# Designing a nanobody against ribosomal protein bS18-alanine N-acetyltransferase

The target is a bacterial [ribosomal protein bS18]-alanine N-acetyltransferase.

Target sequence: MIRRDMREVLDIEQEAFEFPWSDEDFTRCLRQRNCIGMVAEAGDSVVAFMIYELHRSRLHVLNFAVARSHRRYGIGTRMMEKLVGKLTPERRSRIVLEVRETNLPAQLFFRALGFRATSVLRDFYQDTTEDAYLMHYVSLGAAVGQPLPRRMAG

Starting nanobody, numbered sequentially along the chain: QVQLVESGGGLVQAGGSLRLSCAASGSDDDIFQMGWYRQAPGKQREVVATSTRTGRTYYADSVKGRFTISRDNDKNTVDLQMNNLKPEDTADYYCRAFTLNVGGNADDYWGQGTQVTVSS

Every complex described here is a computed model, and every binding outcome is a prediction rather than a measurement.

## CDR3 and CDR2 at the target's loops and strands

Trial 1 makes Val102Glu in CDR3. Think of it as a predicted upgrade to binding. Valine only grazes target Ser57 and Arg94, whereas glutamate forms a salt bridge with target Arg56 and hydrogen bonds with Ser57. An acid probably suits this basic, polar patch well enough to offset the contacts that binder Leu100 and Ala106 lose. The variant becomes the parent, the best design so far, on which the next trial builds.

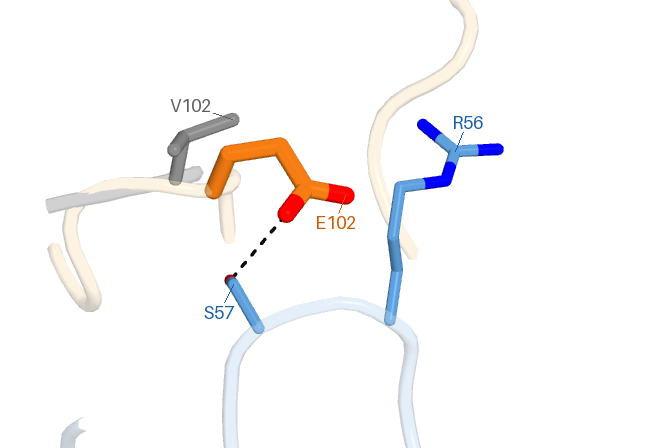
Val102Glu beside target Arg56 and Ser57, with the old side chain gray, the new one orange and target residues blue. The close-ups each come from a single predicted structure, whose polar contacts are dashed; the text goes by what most predictions agree on, which may be fewer bonds.

Trial 2 combines Arg53Met and Arg56Ser in CDR2. The variant's predicted affinity sinks far below the parent's, and the model cannot place it reliably. In the parent, binder Arg53 pairs with target Glu53 and hydrogen-bonds to His55. Binder Arg56 pairs with target Asp25, lies against Trp21 and bonds to the Phe19 backbone. Removing both positive charges plausibly unmoors CDR2, although their shares cannot be separated. The parent stays.

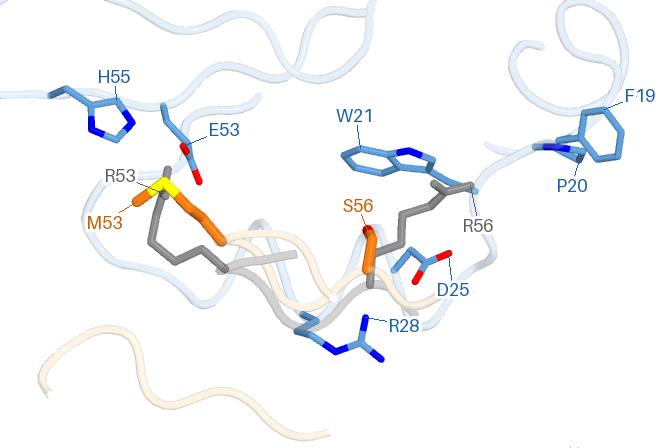
Arg53Met and Arg56Ser, with target Phe19, Trp21, Asp25, Glu53 and His55.

Trial 3 makes Asn105Tyr in CDR3. Our model suggests that it enhances recognition of the target. Asparagine merely brushes target His136, while the broader tyrosine ring rests on Thr118. Binder Glu102 and Gly104 gain backbone hydrogen bonds to target Arg94 and Thr118, so the ring may help seat the loop against these strands, even though binder Arg53 loses its salt bridge. Tyr105 is carried forward.

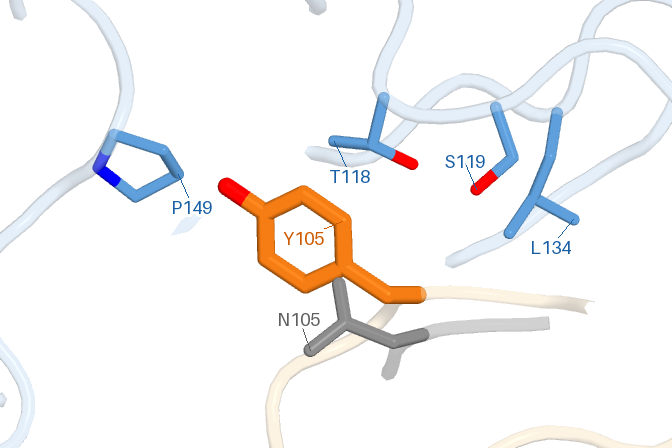
Asn105Tyr, with target Thr118, Ser119 and Leu134.

Trial 4 brings together Thr54Val, Arg96Ser and Glu102Asp. The prediction classes this mutant as strongly affinity-reducing, with no dependable bound arrangement. In the parent, Thr54 touches target Cys29 and Gln32, Arg96 bonds to the target's Arg122 backbone, and Glu102 pairs with target Arg56. Serine and aspartate may be too short to reach those partners, but no single substitution can be blamed. None is kept.

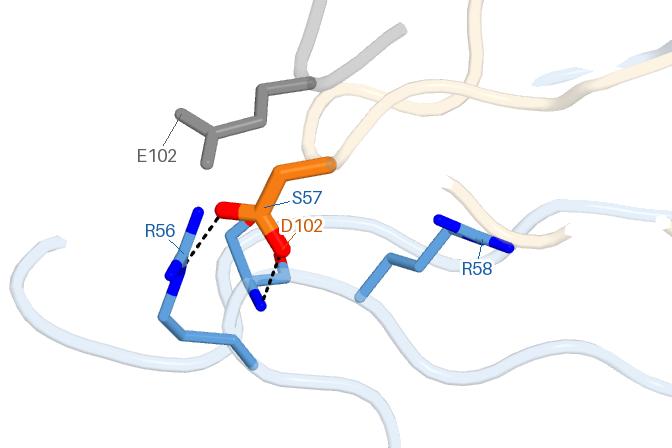
Glu102Asp, with target Arg56, Ser57 and Arg58.

## Binder positions 103 and 54

Trial 5 evaluates Gly103Asn in CDR3, and the predicted effect on binding is neutral. Both residues hydrogen-bond to target Arg94 through their own backbone. That bond needs no side chain, which probably explains why adding one changes little. The parent keeps glycine.

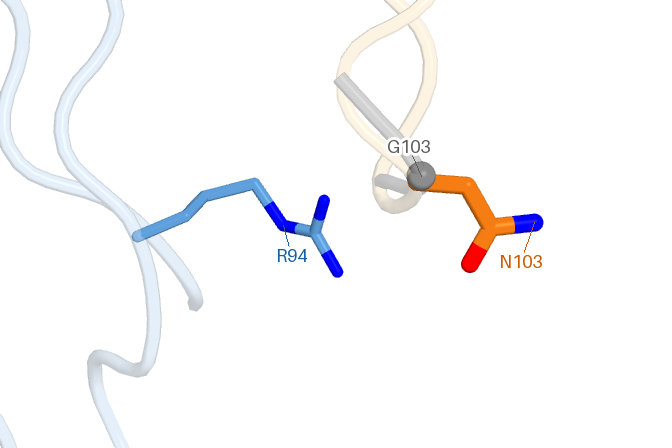
Gly103Asn beside target Arg94.

Trial 6 makes Thr54Ile in CDR2. Think of it as a neutral substitution for predicted binding. Isoleucine keeps the contact with target Cys29 and trades polar Gln32 for Trp21. A nonpolar side chain suits these neighbors, but the exchange appears to be even, and the parent is unchanged.

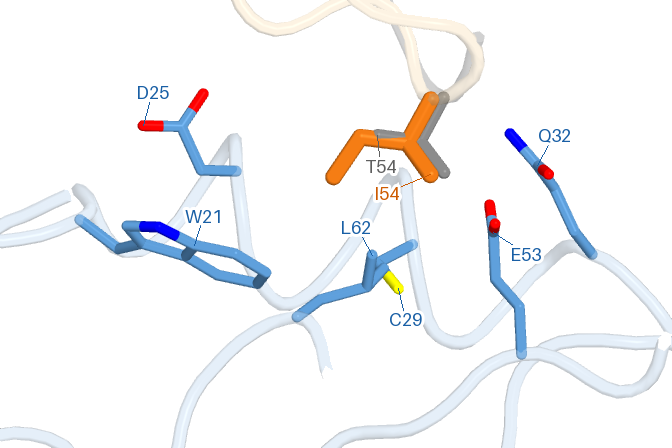
Thr54Ile, with target Trp21, Cys29 and Gln32.

Trial 7 joins Thr54Ile and Gly103Asn. The variant's predicted affinity stays about level with the parent's. Each residue repeats the contacts it makes alone. Binder Tyr37 also gains a hydrogen bond to target Gln126, and Leu100 reaches target Leu134, without a clear benefit. The pair is not adopted here.

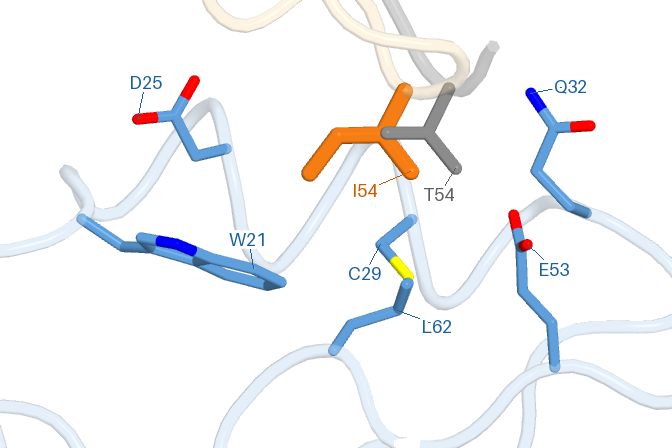
Thr54Ile in the double variant, with target Trp21, Cys29 and Gln32.

## Around target Leu121 and Arg58

Trial 8 pairs Gly103Glu with Ala106Thr in CDR3. Our model suggests that together they greatly hinder recognition. Glu103 retains the backbone bond to target Arg94. Thr106 still touches target Leu121 and Leu134 but lacks alanine's backbone bond to Ser119. Elsewhere, binder Glu102 loses its bond to target Arg94, and binder Asp30 comes close to the like-charged target Glu53. A branched residue at 106 may shift the loop, though the new acid at 103 could also be responsible. Both are dropped.

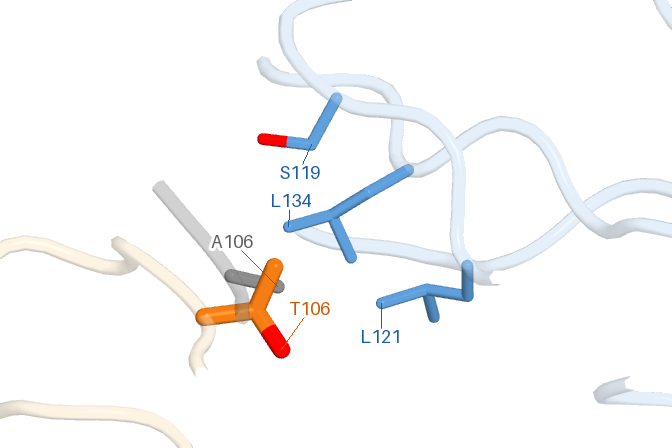
Ala106Thr, with target Ser119, Leu121 and Leu134.

Trial 9 makes Phe98Tyr and Leu100Tyr, also in CDR3. This mutant is predicted to be affinity-neutral. Tyr98 stays against target Phe124 and bonds to the backbone of Arg122 and Asp123, but gives up Leu121. Tyr100 keeps target Arg58, exchanges Val96 for His60 and Leu134, and bonds to Glu98. Meanwhile, binder Asp30, Phe32 and Gln33 lose some packing. The gains and losses seem to cancel, so the parent stands.

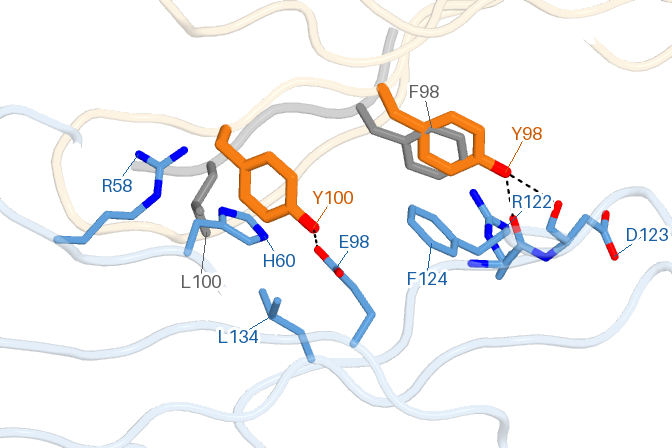
Phe98Tyr and Leu100Tyr, with target Arg58, His60, Glu98, Arg122, Asp123, Phe124 and Leu134.

Trial 10 evaluates Asp30Ser, Phe98Tyr and Asp107Ala, and the prediction for binding is unfavorable. In CDR1, Ser30 replaces a salt bridge to target Arg58 with a hydrogen bond. Tyr98 retains target Leu121 and Phe124 and adds a bond to the Arg122 backbone, while Ala107 loses aspartate's faint touch on Leu121. Binder Glu102 again loses its bond to target Arg94. These mixed changes do not identify a cause, and the set is discarded.

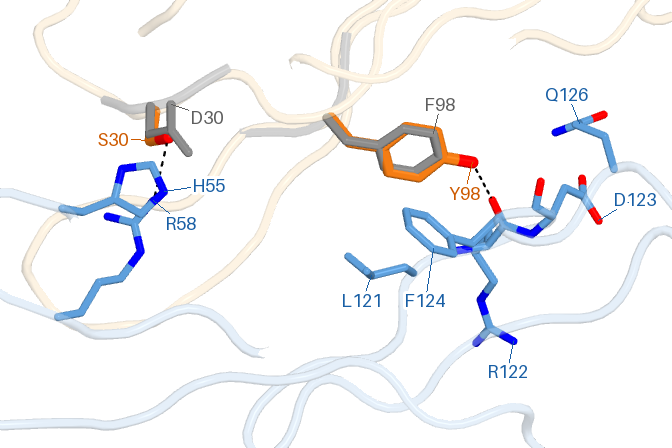
Asp30Ser and Phe98Tyr, with target Arg58, Leu121, Arg122 and Phe124.

## CDR1 and CDR2 near target Glu53 and His60

Trial 11 makes Arg53His. Think of it as leaving predicted binding about unchanged. In this parent the arginine only skims target Gln32, Glu53 and His55. Histidine rests against Glu53 and hydrogen-bonds to it, but binder Asp30, Gln33 and Thr54 lose packing, perhaps offsetting the gain. Arginine stays.

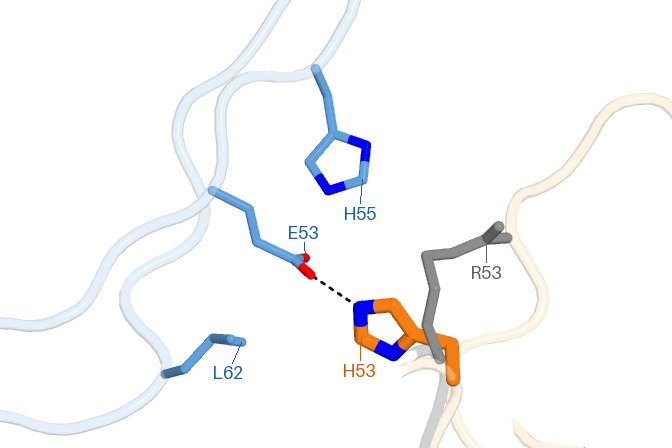
Arg53His, with target Glu53 and His55.

Trial 12 combines Asp30Ser and Phe32Met in CDR1. The variant's predicted affinity rises above the parent's. Ser30 again hydrogen-bonds to target Arg58 in place of the salt bridge. Met32 keeps target His60 but lacks phenylalanine's contacts with Leu121 and Phe124. New hydrogen bonds link binder Gln33 to the target's Phe124 backbone, Tyr37 to target Gln126, and binder Arg56 to the target's Pro20 backbone. A smaller, more flexible CDR1 surface may let these neighbors settle, although neither substitution is tested alone. Both enter the parent.

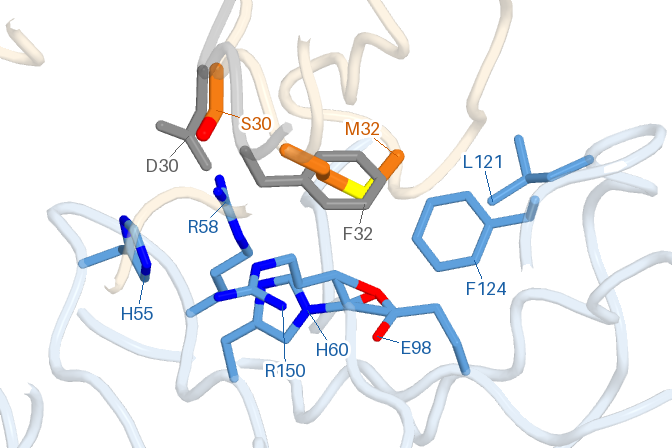
Asp30Ser and Phe32Met, with target Arg58, His60, Leu121 and Phe124.

Trial 13 makes Met32Trp, Arg53His and Thr54Glu. Our model suggests that the combination severely hinders recognition. Trp32 spreads from target His60 onto Leu121, Phe124 and Leu134, yet binder Gly104 and Ala106 lose their backbone bonds to target Thr118 and Ser119. His53 replaces this parent's salt bridge to target Glu53 with a hydrogen bond, and Glu54 sets a charge against target Cys29. Since His53 is neutral alone in an earlier parent, the bulky ring or the acid is the likelier problem. The parent is retained.

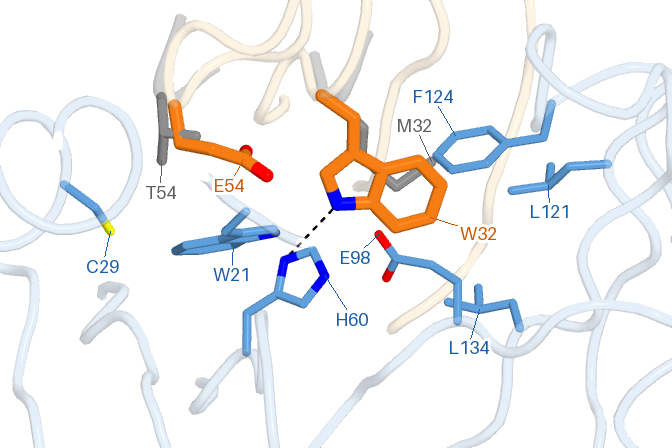
Met32Trp and Thr54Glu, with target Trp21, Cys29, His60, Leu121, Phe124 and Leu134.

## The flanks of CDR3 and target Gln126

Trial 14 introduces Thr54Ile, Gly103Asn and Asp107Tyr. The prediction classes this mutant as affinity-enhancing. Ile54 adds target Trp21 to the Cys29 contact and makes a backbone bond to Arg28, while Asn103 preserves the bond to target Arg94. Tyr107 has no lasting target contact, where aspartate grazes Leu121. Binder Gln33 and Thr50 gain hydrogen bonds to target Gln126, and Asn101 gains one to target Arg58, as the bonds to Thr118 and Ser119 disappear. The first two substitutions are neutral in trial 7, so Tyr107 may help indirectly, but the parent has also changed since then. All three are carried forward.

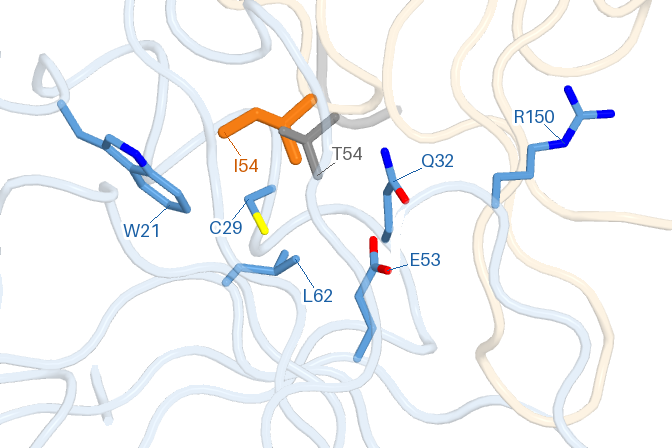
Thr54Ile in the triple variant, with target Trp21, Cys29 and Gln32.

Trial 15 evaluates Phe98Asn, and the prediction for binding is strongly unfavorable. Phenylalanine lies against target Leu121 and Phe124, whereas the small, polar asparagine scarcely reaches Phe124. Binder Thr50 also loses its bond to target Gln126. This hydrophobic patch seems to need a large ring, consistent with tyrosine being tolerated in trial 9. Phe98 stays.

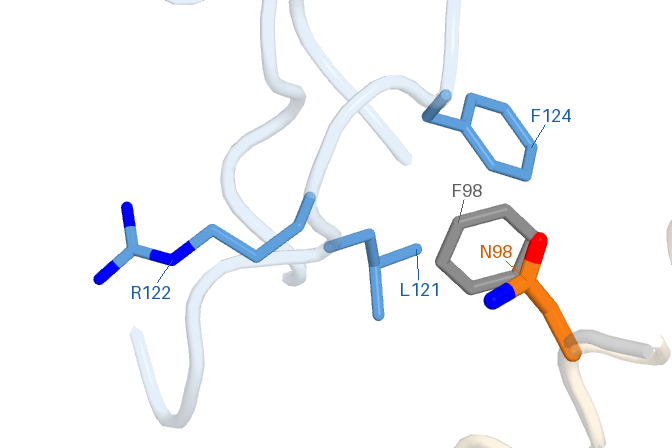
Phe98Asn, with target Leu121, Arg122 and Phe124.

Trial 16 makes Asp108Pro. Think of it as a large downgrade to predicted binding. Neither residue holds a steady contact with the target, so direct contacts do not explain the result. Proline restricts the backbone and lacks an amide hydrogen, which may reshape the base of CDR3. Binder Met32 moves from target His60 to Glu98, and Gln33 and Thr50 lose their bonds to target Gln126. Asp108 is kept.

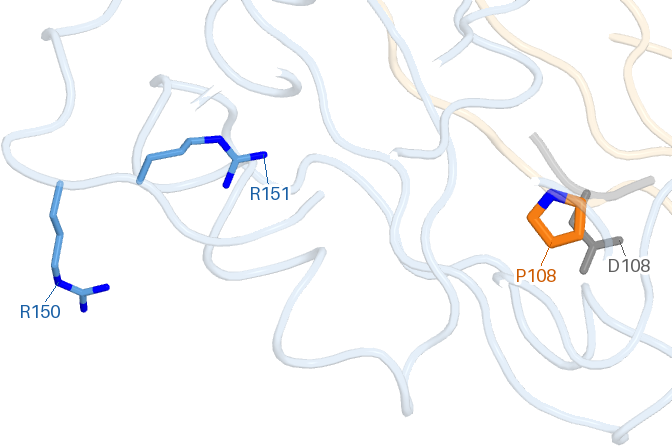
Asp108Pro, with target Arg150 and Arg151.

Trial 17 makes Ala106Leu. The variant's predicted affinity falls far below the parent's. Alanine sits lightly by target Ser119, Leu121 and Leu134, and leucine presses more closely on the first two. However, binder Ser30 loses its bond to target Arg58, and Gln33 and Thr50 lose theirs to Gln126. The extra bulk probably displaces the binder, a reading that also fits Thr106 in trial 8. Alanine remains.

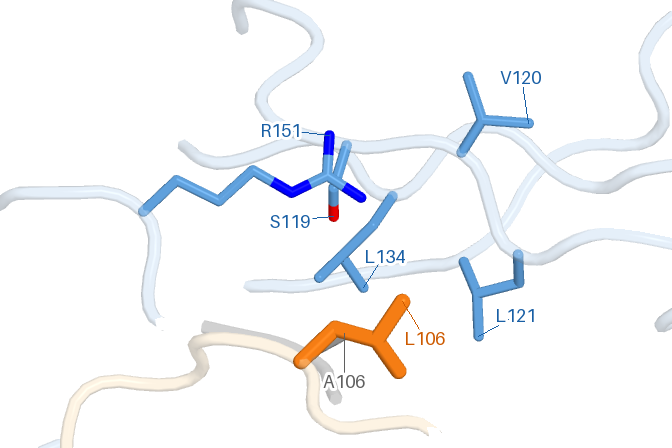
Ala106Leu, with target Ser119, Leu121 and Leu134.

## What this target wants from a binder

The best design overall is the trial 14 variant, carrying Asp30Ser, Phe32Met, Thr54Ile, Val102Glu, Gly103Asn, Asn105Tyr and Asp107Tyr. It is predicted to bind far better than the starting nanobody, with a confidently modeled interface.

Final sequence: QVQLVESGGGLVQAGGSLRLSCAASGSDDSIMQMGWYRQAPGKQREVVATSTRIGRTYYADSVKGRFTISRDNDKNTVDLQMNNLKPEDTADYYCRAFTLNENGYAYDYWGQGTQVTVSS

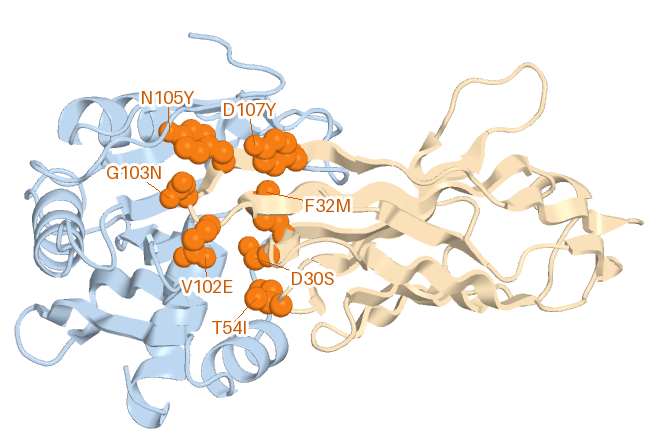
The final complex, with the target pale blue, the binder pale orange and the side chains that differ from the start as orange spheres.

In CDR3, the predictions favor an aromatic ring at 98 against target Leu121 and Phe124, glutamate at 102 for target Arg56 and Ser57, and tyrosine at 105 against target Thr118 and His136. Binder residues 101 to 104 bond through their backbone to target Arg58, Arg94 and His136, and alanine is the preferred neighbor at 106.

In CDR2, they favor keeping Arg56 for target Asp25 and Trp21, a hydrogen-bond donor at 53 for target Glu53, and threonine or isoleucine at 54 by target Cys29. In CDR1, the favored pair is Ser30 at target Arg58 with a flexible Met32, which in the final model touches His60, Leu121 and Phe124. Binder Gln33, Tyr37 and Thr50 supply hydrogen bonds to target Gln126.

The predictions argue most directly against a small polar residue at 98, bulk at 106 and proline at 108. Combined substitutions also warn against removing both CDR2 arginines, shortening residues 96 and 102 along with Thr54Val, or pairing tryptophan at 32 with an acid at 54. More contact at one position tends not to pay when it costs hydrogen bonds elsewhere in the interface.